The surface that the nanobody covered was mostly helical, a patch of leucine and phenylalanine side chains bordered by polar residues and by the tail of the chain. It belonged to a Cdc6 C-terminal domain-containing protein from Halobacteria.

Target sequence: MQDELESLPTQSQLTLFSLLQLEAEGKTPCKRSDIYERYQLVANLIDTDIVSNRTIHDRISQLRLKGFIKHDERNDGIHGGSYYLYSLDIRQEIVENALQQSNARVSDLFEA

Starting nanobody sequence: QVQLVESGGGLVQAGGSLRLSCAASGSISNIYGMGWYRQAPGKQRELVAAIYDDGSTKYADSVKGRFTISRDNAKNTVYLQMNSLKPGDTAVYYCNLADRAGGLLFFYWGQGTQVTVSS

Predicted structure:
């Protein structure tokens, strides 16, 4: 689990970090667009390229398949459609520990 | 908790200059960075320029060579000098602050200041 988290590509780690931040703020479950908005802010902090919304969508899908993220389907009745809300599917401290021990770019987000 | 106050926006002709200011106040712990984002109608908010606690800077490609970000550390104030303005720079400009507190990042936004560049 932790080794797999530490070996994730940088952009996947930033995506996961973004969801971690939202969850710590009490803002999950949240939409994919909320994750992407936070991702853009986070990526700007560590001097990395910001990848497209589509790329982050693919990263969220891979993180879900690996069991790090879960989604719940919501339905707004006949006036809306169905949509997904996302949250962590592993303990926050496992994510925190793995990202703090990851590559230097991501670990810098935790230094005070 | 943290308040950001922007100033310096306005109407300017193409080729002109403006200087934006953003002063941060309140319960600030450990500033990771400050910067400027902008949003034109119907578009997503985009980074314009940022300055980090180590003094390094980042600029959007569309503004490199025309805009300069700077910071007065004593006043927790960031400035954006905007030269050679183009109509495409027309947007609401927002100040942003990223603060580290308790192992978390917190993002604060100003109210925004309108910049309008006429041809």
């Amino acid at each position: 689990m932790q080794d797999e988290l530490e070996s994730l590509p940088t952009q996947s780690q930033l995506t996961l970090f973004s969801l971690l931040q939202l969850e710590a703020e009490g803002k999950t479950p949240c939409k994919r667009s909320d994750i992407y908005e936070r991702y853009q802010l986070v990526a700007n902090l560590i001097d990395t390229d910001i990848v497209s919304n589509r790329t982050i969508h693919d990263r969220i899908s891979q993180l879900r398949l690996k069991g790090f993220i879960k989604h719940d389907e919501r339905n707004d009745g006949i006036h809306g459609g169905s949509y997904y809300l996302y949250s962590l599917d592993i303990r926050q401290e496992i994510v925190e520990n793995a990202l703090q021990q990851s590559n230097a770019r991501v670990s810098d987000l935790f230094e005070a | 908790q943290v308040q950001l106050v922007e100033s310096g926006g306005g109407l300017v002709q193409a080729g002109g200059s403006l200087r934006l200011s953003c002063a941060a106040s309140g319960s600030i712990s450990n500033i990771y960075g400050m910067g400027w984002y902008r949003q034109a109608p119907g578009k997503q908010r985009e980074l314009v320029a940022a300055i980090y606690d180590d003094g390094s800077t980042k600029y959007a490609d569309s503004v490199k060579g025309r805009f300069t970000i700077s910071r007065d550390n004593a006043k927790n104030t960031v400035y954006l000098q905007m030269n050679s303005l183009k109509p495409g720079d027309t947007a609401v400009y927002y100040c942003n602050l990223a603060d580290r507190a308790g192992g978390l990042l917190f993002f604060y936004w100003g109210q925004g200041t309108q910049v309008t560049v006429s041809s």

All structures and binding changes here came from computational prediction, and none was measured. Numbering runs sequentially along each chain, without an antibody scheme, and residues are the binder's unless marked as the target's.

At the start, Y32, Y52, A98, L105 and F107 surrounded target L45. Framework residues Y37 and W109 lay against target L41, Y37 and L47 met target N44, and R100 reached from CDR3 to the target's tail.

The combined effect of G33R, D99Q and R100F on predicted target engagement was negligible, and the starting design remained the running best. In CDR1, R33 hydrogen-bonded to target N44 and leaned on target L45, where glycine had made no lasting contact. F100 traded arginine's backbone hydrogen bonds for packing against target L109, F110 and E111, while position 99 stayed out of the interface. Gains and losses may have cancelled.

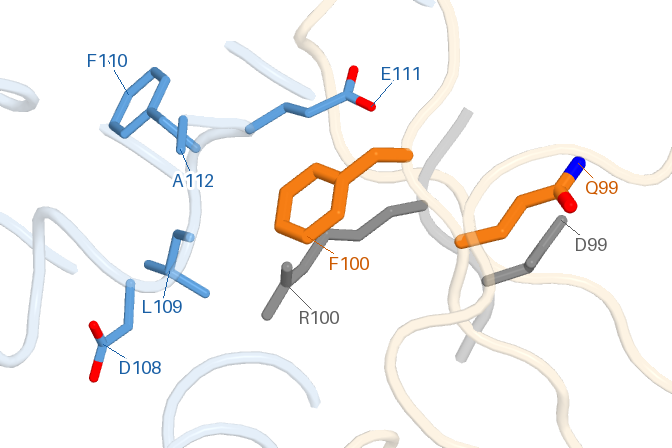
R100F and D99Q beside target residues D108 to A112, with old side chains in gray, new ones in orange and target residues in blue. Only one of the repeated predictions is pictured each time, with dashes for its possible hydrogen bonds; the discussion ignores those that don't recur across predictions.

With Y32K, predicted binding went up, and this mutant became the running best. The CDR1 tyrosine had rested on target L45 and hydrogen-bonded to its backbone, whereas lysine only grazed it, so the local contacts did not explain the gain. The benefit may have been indirect, since new contacts appeared between R45 and target Q40, N96 and target L41, and R100 and target L109.

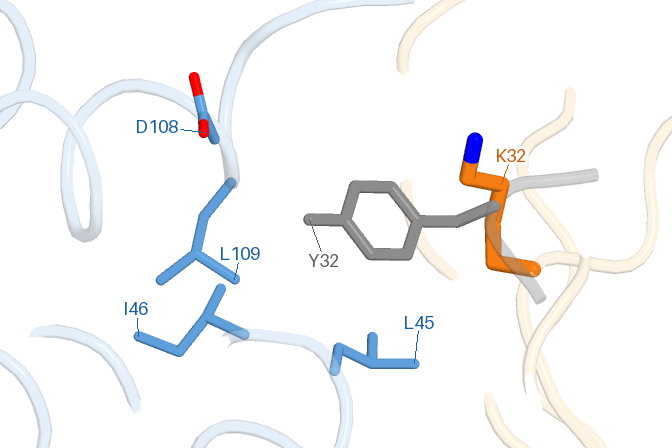
Y32K with target L45, I46, D108 and L109.

In silico, the affinity of the R100I, L104H mutant improved greatly over the running best, and both mutations were carried forward. Isoleucine gave up arginine's hydrogen bonds to the tail's backbone but packed against target L109, E111 and A112, and N30 also settled against target A112. H104 just brushed target E96, where leucine had lacked a steady partner. A better nonpolar fit to the tail seemed the likelier cause, though neither mutation was tested alone.

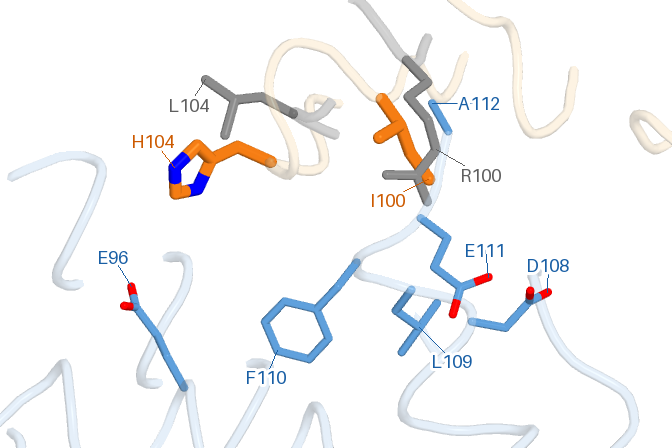
R100I and L104H with target E96 and D108 to A112.

Next came K58R, L105V and F107P, which together lowered predicted affinity sharply and were dropped. R58 formed a salt bridge with target D47, and V105 kept the backbone hydrogen bond to target Q21. However, F107 had spanned target R38, L41, V42 and L45, and proline reached only target L41. The pose also shifted, plausibly because this stretch of helix had lost its aromatic cover.

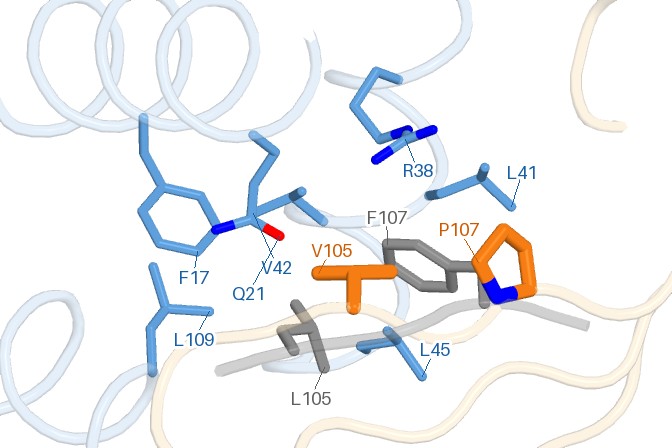
L105V and F107P with target F17, Q21, R38, L41, V42 and L45.

When F107N was introduced alone, the modelled complex was far weaker, so phenylalanine stayed. Asparagine lost the packing on target R38, L41, V42 and L45 and made only glancing contact with target Q21. A small polar amide was presumably a poor substitute for a ring lying across leucine and valine side chains.

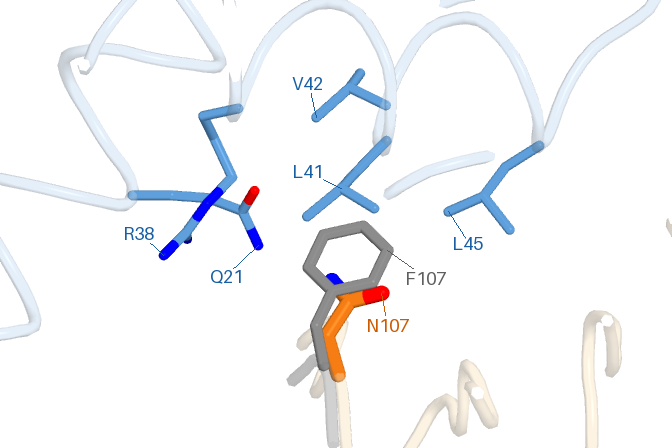
F107N with target Q21, R38, L41, V42 and L45.

Relative to the running best, K32Y, I100F and F106Y seemed to strongly disfavor complex formation in the prediction, and they were not kept. Y32 touched target L45 and hydrogen-bonded to the backbone of target D108, just as K32 did by this stage. F100 contacted target F110 in place of target L109, and Y106 lost a faint contact with target Q21. These modest differences did not account for so large a drop.

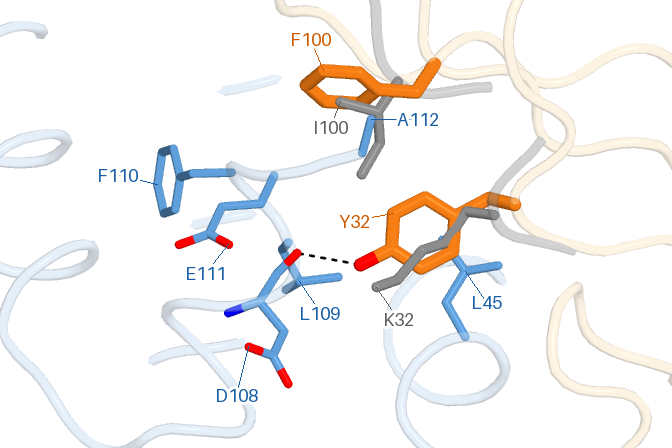
I100F and K32Y with target L45 and D108 to A112.

The effect of K58Q with I100R was a large reduction in predicted engagement, and the running best stood. Q58, like the lysine before it, only skimmed the target. R100 hydrogen-bonded to the backbone of target D108, L109 and E111, but N30 came off target A112 and L105 came off target F17. Arginine's bonds may not have repaid the cost of drawing a charged group out of water, although K58Q could have shared the blame.

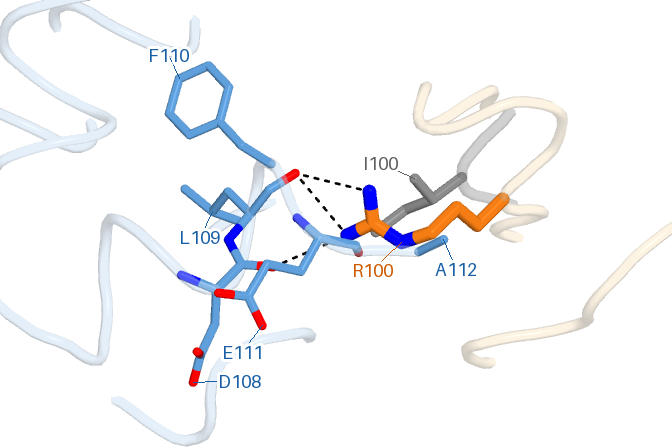
I100R with target residues D108 to A112.

With K32Y, G33W and F106Y, computed binding went down steeply, and the mutant was set aside. Y32 lay against target L45 and L109 but lacked lysine's hydrogen bond to the backbone of target D108. W33 added packing on target L45 as Y52 lost its own on target N44 and L45, and Y106 had no stable contact. This was the second poor mutant to contain both K32Y and F106Y, and the earlier single mutation at position 32 cast suspicion on that tyrosine.

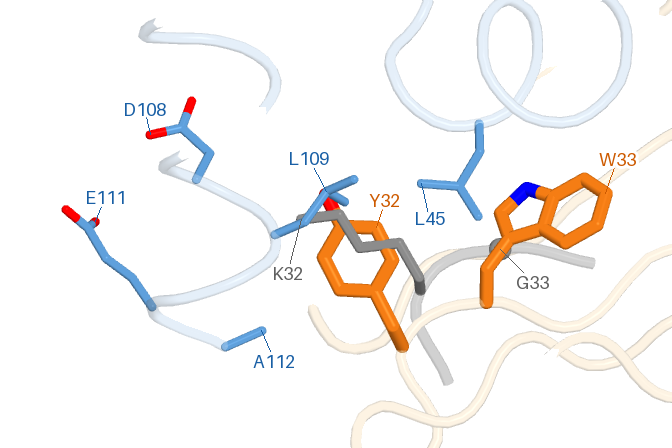
K32Y and G33W with target L45, D108, L109, E111 and A112.

In silico, the affinity of the K32Y, I100F, F107R mutant fell far below that of the running best, which was retained. The nanobody adopted a different pose, with Y32 against target M1 and I90, F100 against target M1, E4 and F68, and R107 in a salt bridge with target D89. A charge at position 107 probably suited the original hydrophobic patch badly, though the move could not be assigned to any one mutation.

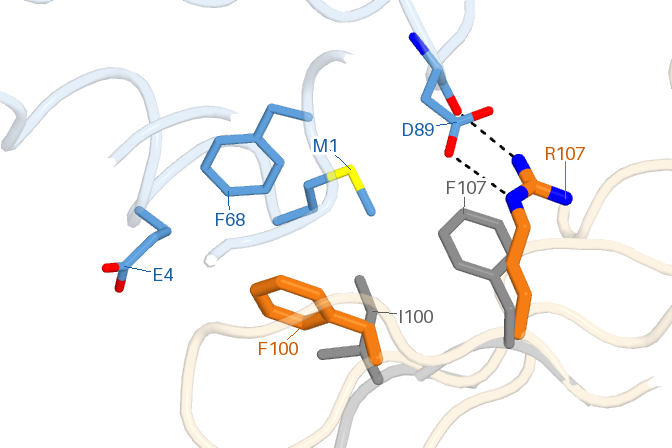
I100F and F107R with target M1, E4, F68 and D89, the old binder superimposed on the new pose.

The next mutant combined K32Y, K58N and I100F. Its predicted affinity was much lower, and it was discarded. In the running best, K32 and I100 had held the target's C-terminal end while K58 sat at the margin. The mutant could not be placed reliably on the target, so there were no new contacts to interpret.

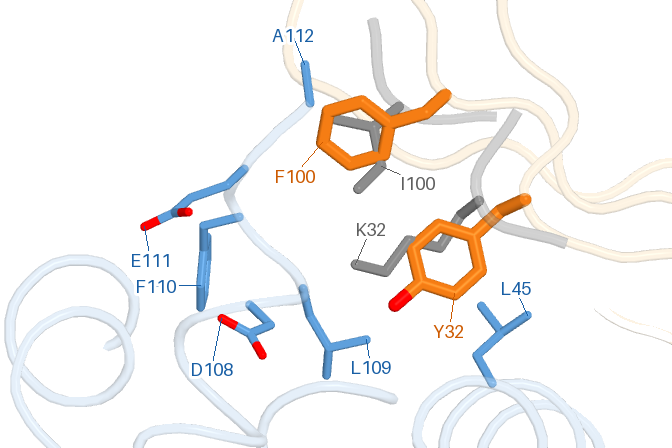
I100F and K32Y with target L45 and D108 to A112.

When G33W was introduced alone, the modelled complex was about as tight as before, and glycine stayed in the running best. Tryptophan lay against target N44 and L45, which glycine had not reached, and K58 gained a salt bridge to target D47. Meanwhile Y52 lost packing on target N44, as did I100 on target A112. There appeared to be room for a large ring, but at the expense of other contacts.

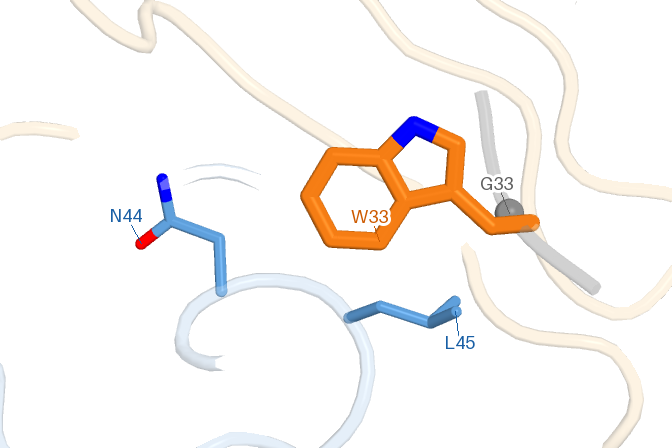
G33W with target N44 and L45.

Relative to the running best, G103L seemed to disfavor the predicted complex and was not adopted. Glycine had scarcely met target F110, while leucine packed against target Q100 and F110. At the same time I100 let go of target E111 and A112, and N30 of target A112. Added bulk at this point in CDR3 may have disturbed the hold on the tail.

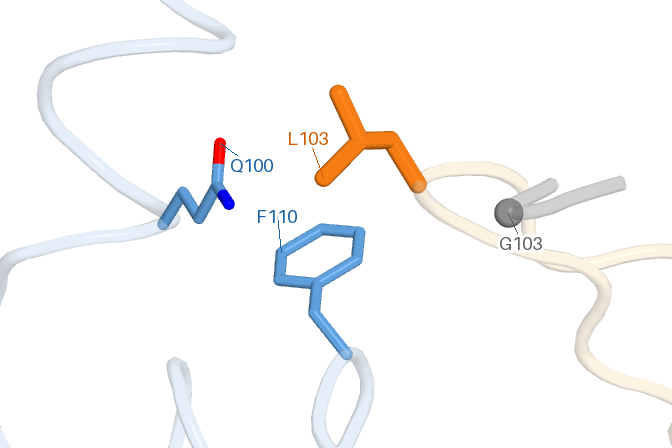
G103L with target Q100 and F110.

The effect of F107M on predicted engagement was a reduction, and phenylalanine was again retained. Methionine preserved contact with target L41, V42 and L45 but not with target R38. The loss was milder than with asparagine, which suggested that hydrophobicity supplied part of what this site needed and a broad, rigid ring supplied more.

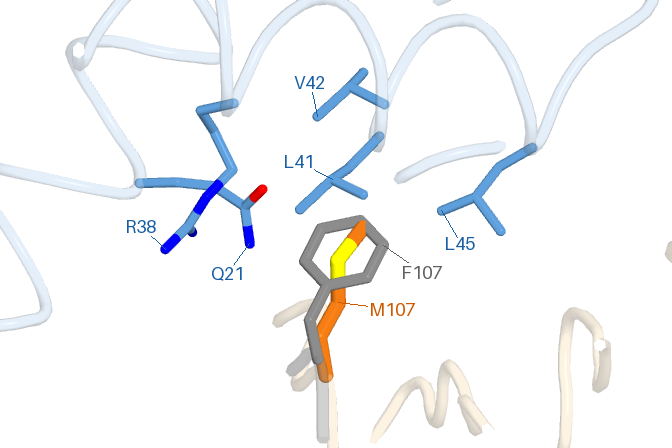
F107M with target Q21, R38, L41, V42 and L45.

With N30F, G33W and I100F, predicted binding went up, and all three entered the running best. F30 took over asparagine's contact with target A112, W33 added packing on target L45, and F100 lay along target F110, E111 and A112, leaving target L109. K32 gained a hydrogen bond to the backbone of target E111, and K58 a salt bridge to target D47. As G33W had been neutral alone, the gain probably involved one or both phenylalanines, or the combination. I100F was evidently tolerable here, despite its presence in poor mutants that carried K32Y.

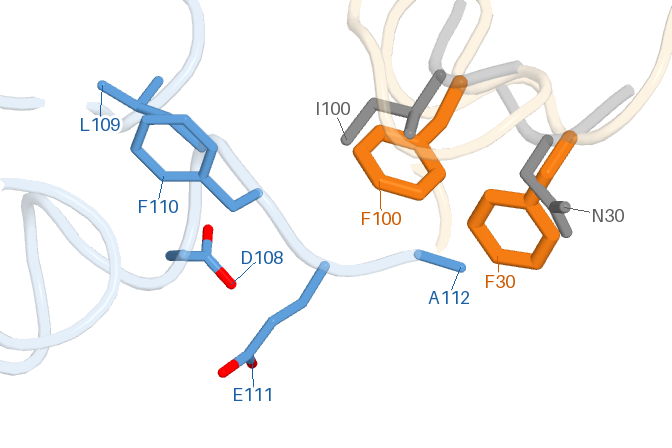
I100F and N30F with target residues D108 to A112.

In silico, the affinity of the K32R mutant was on par with the running best, so lysine stayed. Arginine reproduced the salt bridge to target D108 and the hydrogen bonds to the backbone of target D108 and E111. Either long, positive side chain seemed to suit this acidic end of the target.

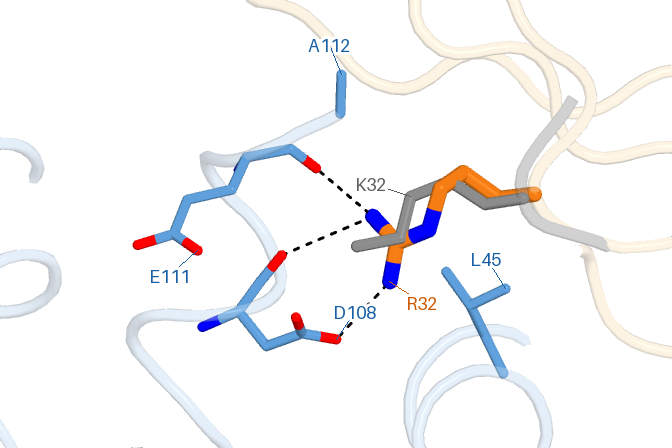
K32R with target L45, D108, E111 and A112.

Then came F106W, which raised predicted affinity above the running best and was carried forward. Phenylalanine at this CDR3 position had made no persistent contact, whereas the larger indole reached target E25. K58 also packed against target D47. The gain plausibly came from extending the interface onto helical surface that the smaller ring had not covered.

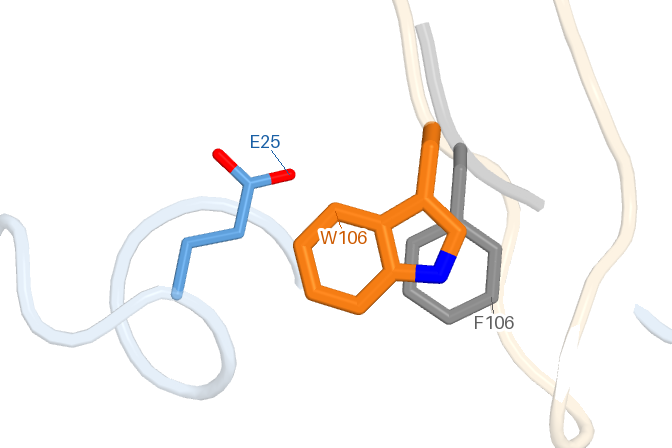
F106W with target E25.

When W33R was introduced, the modelled complex was weaker, and tryptophan was kept. The indole had covered target N44 and L45, but arginine held only the leucine. Next door, K32 lost its salt bridge and hydrogen bond to target D108, though it now touched target A112. A second positive charge beside K32 may have pushed the lysine out of position.

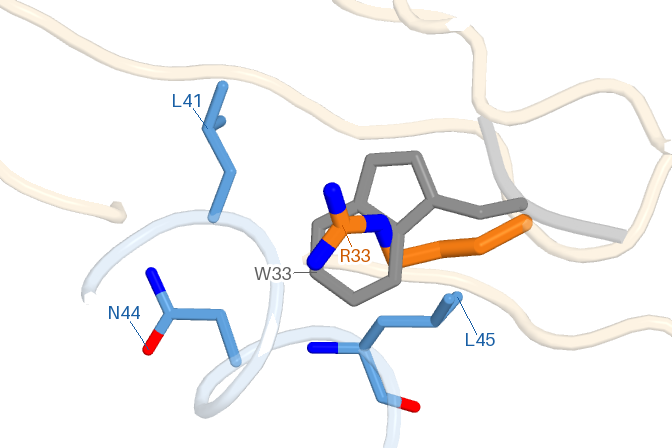
W33R with target L41, N44 and L45.

Relative to the running best, K58R seemed to leave predicted complex formation essentially unaffected, and it was not taken up. Arginine kept lysine's packing and salt bridge with target D47 and added hydrogen bonds to target N44. At this CDR2 edge of the interface, extra polar bonds may have done little more than replace bonds to water.

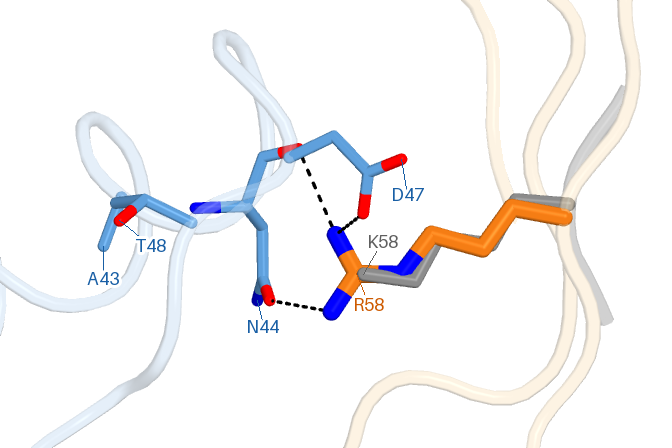
K58R with target A43, N44, D47 and T48.

The best design overall was the one completed by F106W. It differed from the start by N30F, Y32K, G33W, R100F, L104H and F106W, was predicted to bind far better, and had a confidently modelled interface.

Final sequence: QVQLVESGGGLVQAGGSLRLSCAASGSISFIKWMGWYRQAPGKQRELVAAIYDDGSTKYADSVKGRFTISRDNAKNTVYLQMNSLKPGDTAVYYCNLADFAGGHLWFYWGQGTQVTVSS

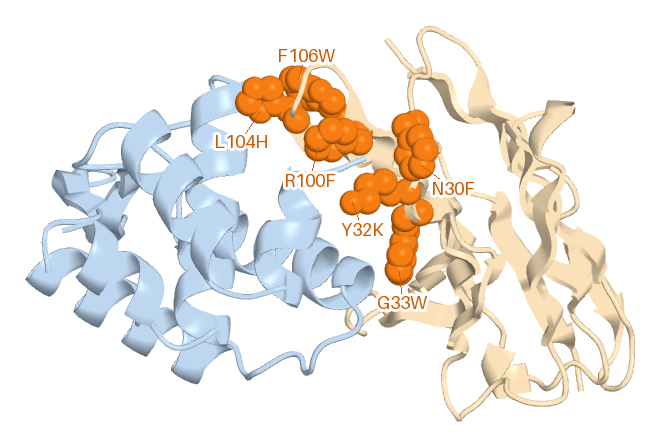
The whole final complex, with the target in pale blue, the binder in pale orange and the side chains that differ from the start as orange spheres.

The predictions favored a binder that covered the hydrophobic helix face at target L41, V42 and L45. The clearest requirement was phenylalanine at position 107, where methionine fell short and asparagine fell much further. Around it, W33, Y37, L47, Y52, L105 and W109 enclosed target L41, N44 and L45, although most of these were never varied. Tryptophan did better than phenylalanine at position 106, where it reached target E25.

At the target's C-terminal end, the predictions favored lysine or arginine at position 32, facing target D108, and a hydrophobic isoleucine or phenylalanine at position 100. The evidence for position 100, like that for F30 and H104, came only from combined mutations. Lysine and arginine served about equally at position 58, opposite target D47. The things to avoid were a small, polar or charged residue at 107, tyrosine at 32, arginine at 33 beside K32, and leucine's bulk at 103. Added hydrogen bonds and salt bridges were no guarantee of better predicted binding, particularly when packing on the helix or the tail was lost along the way.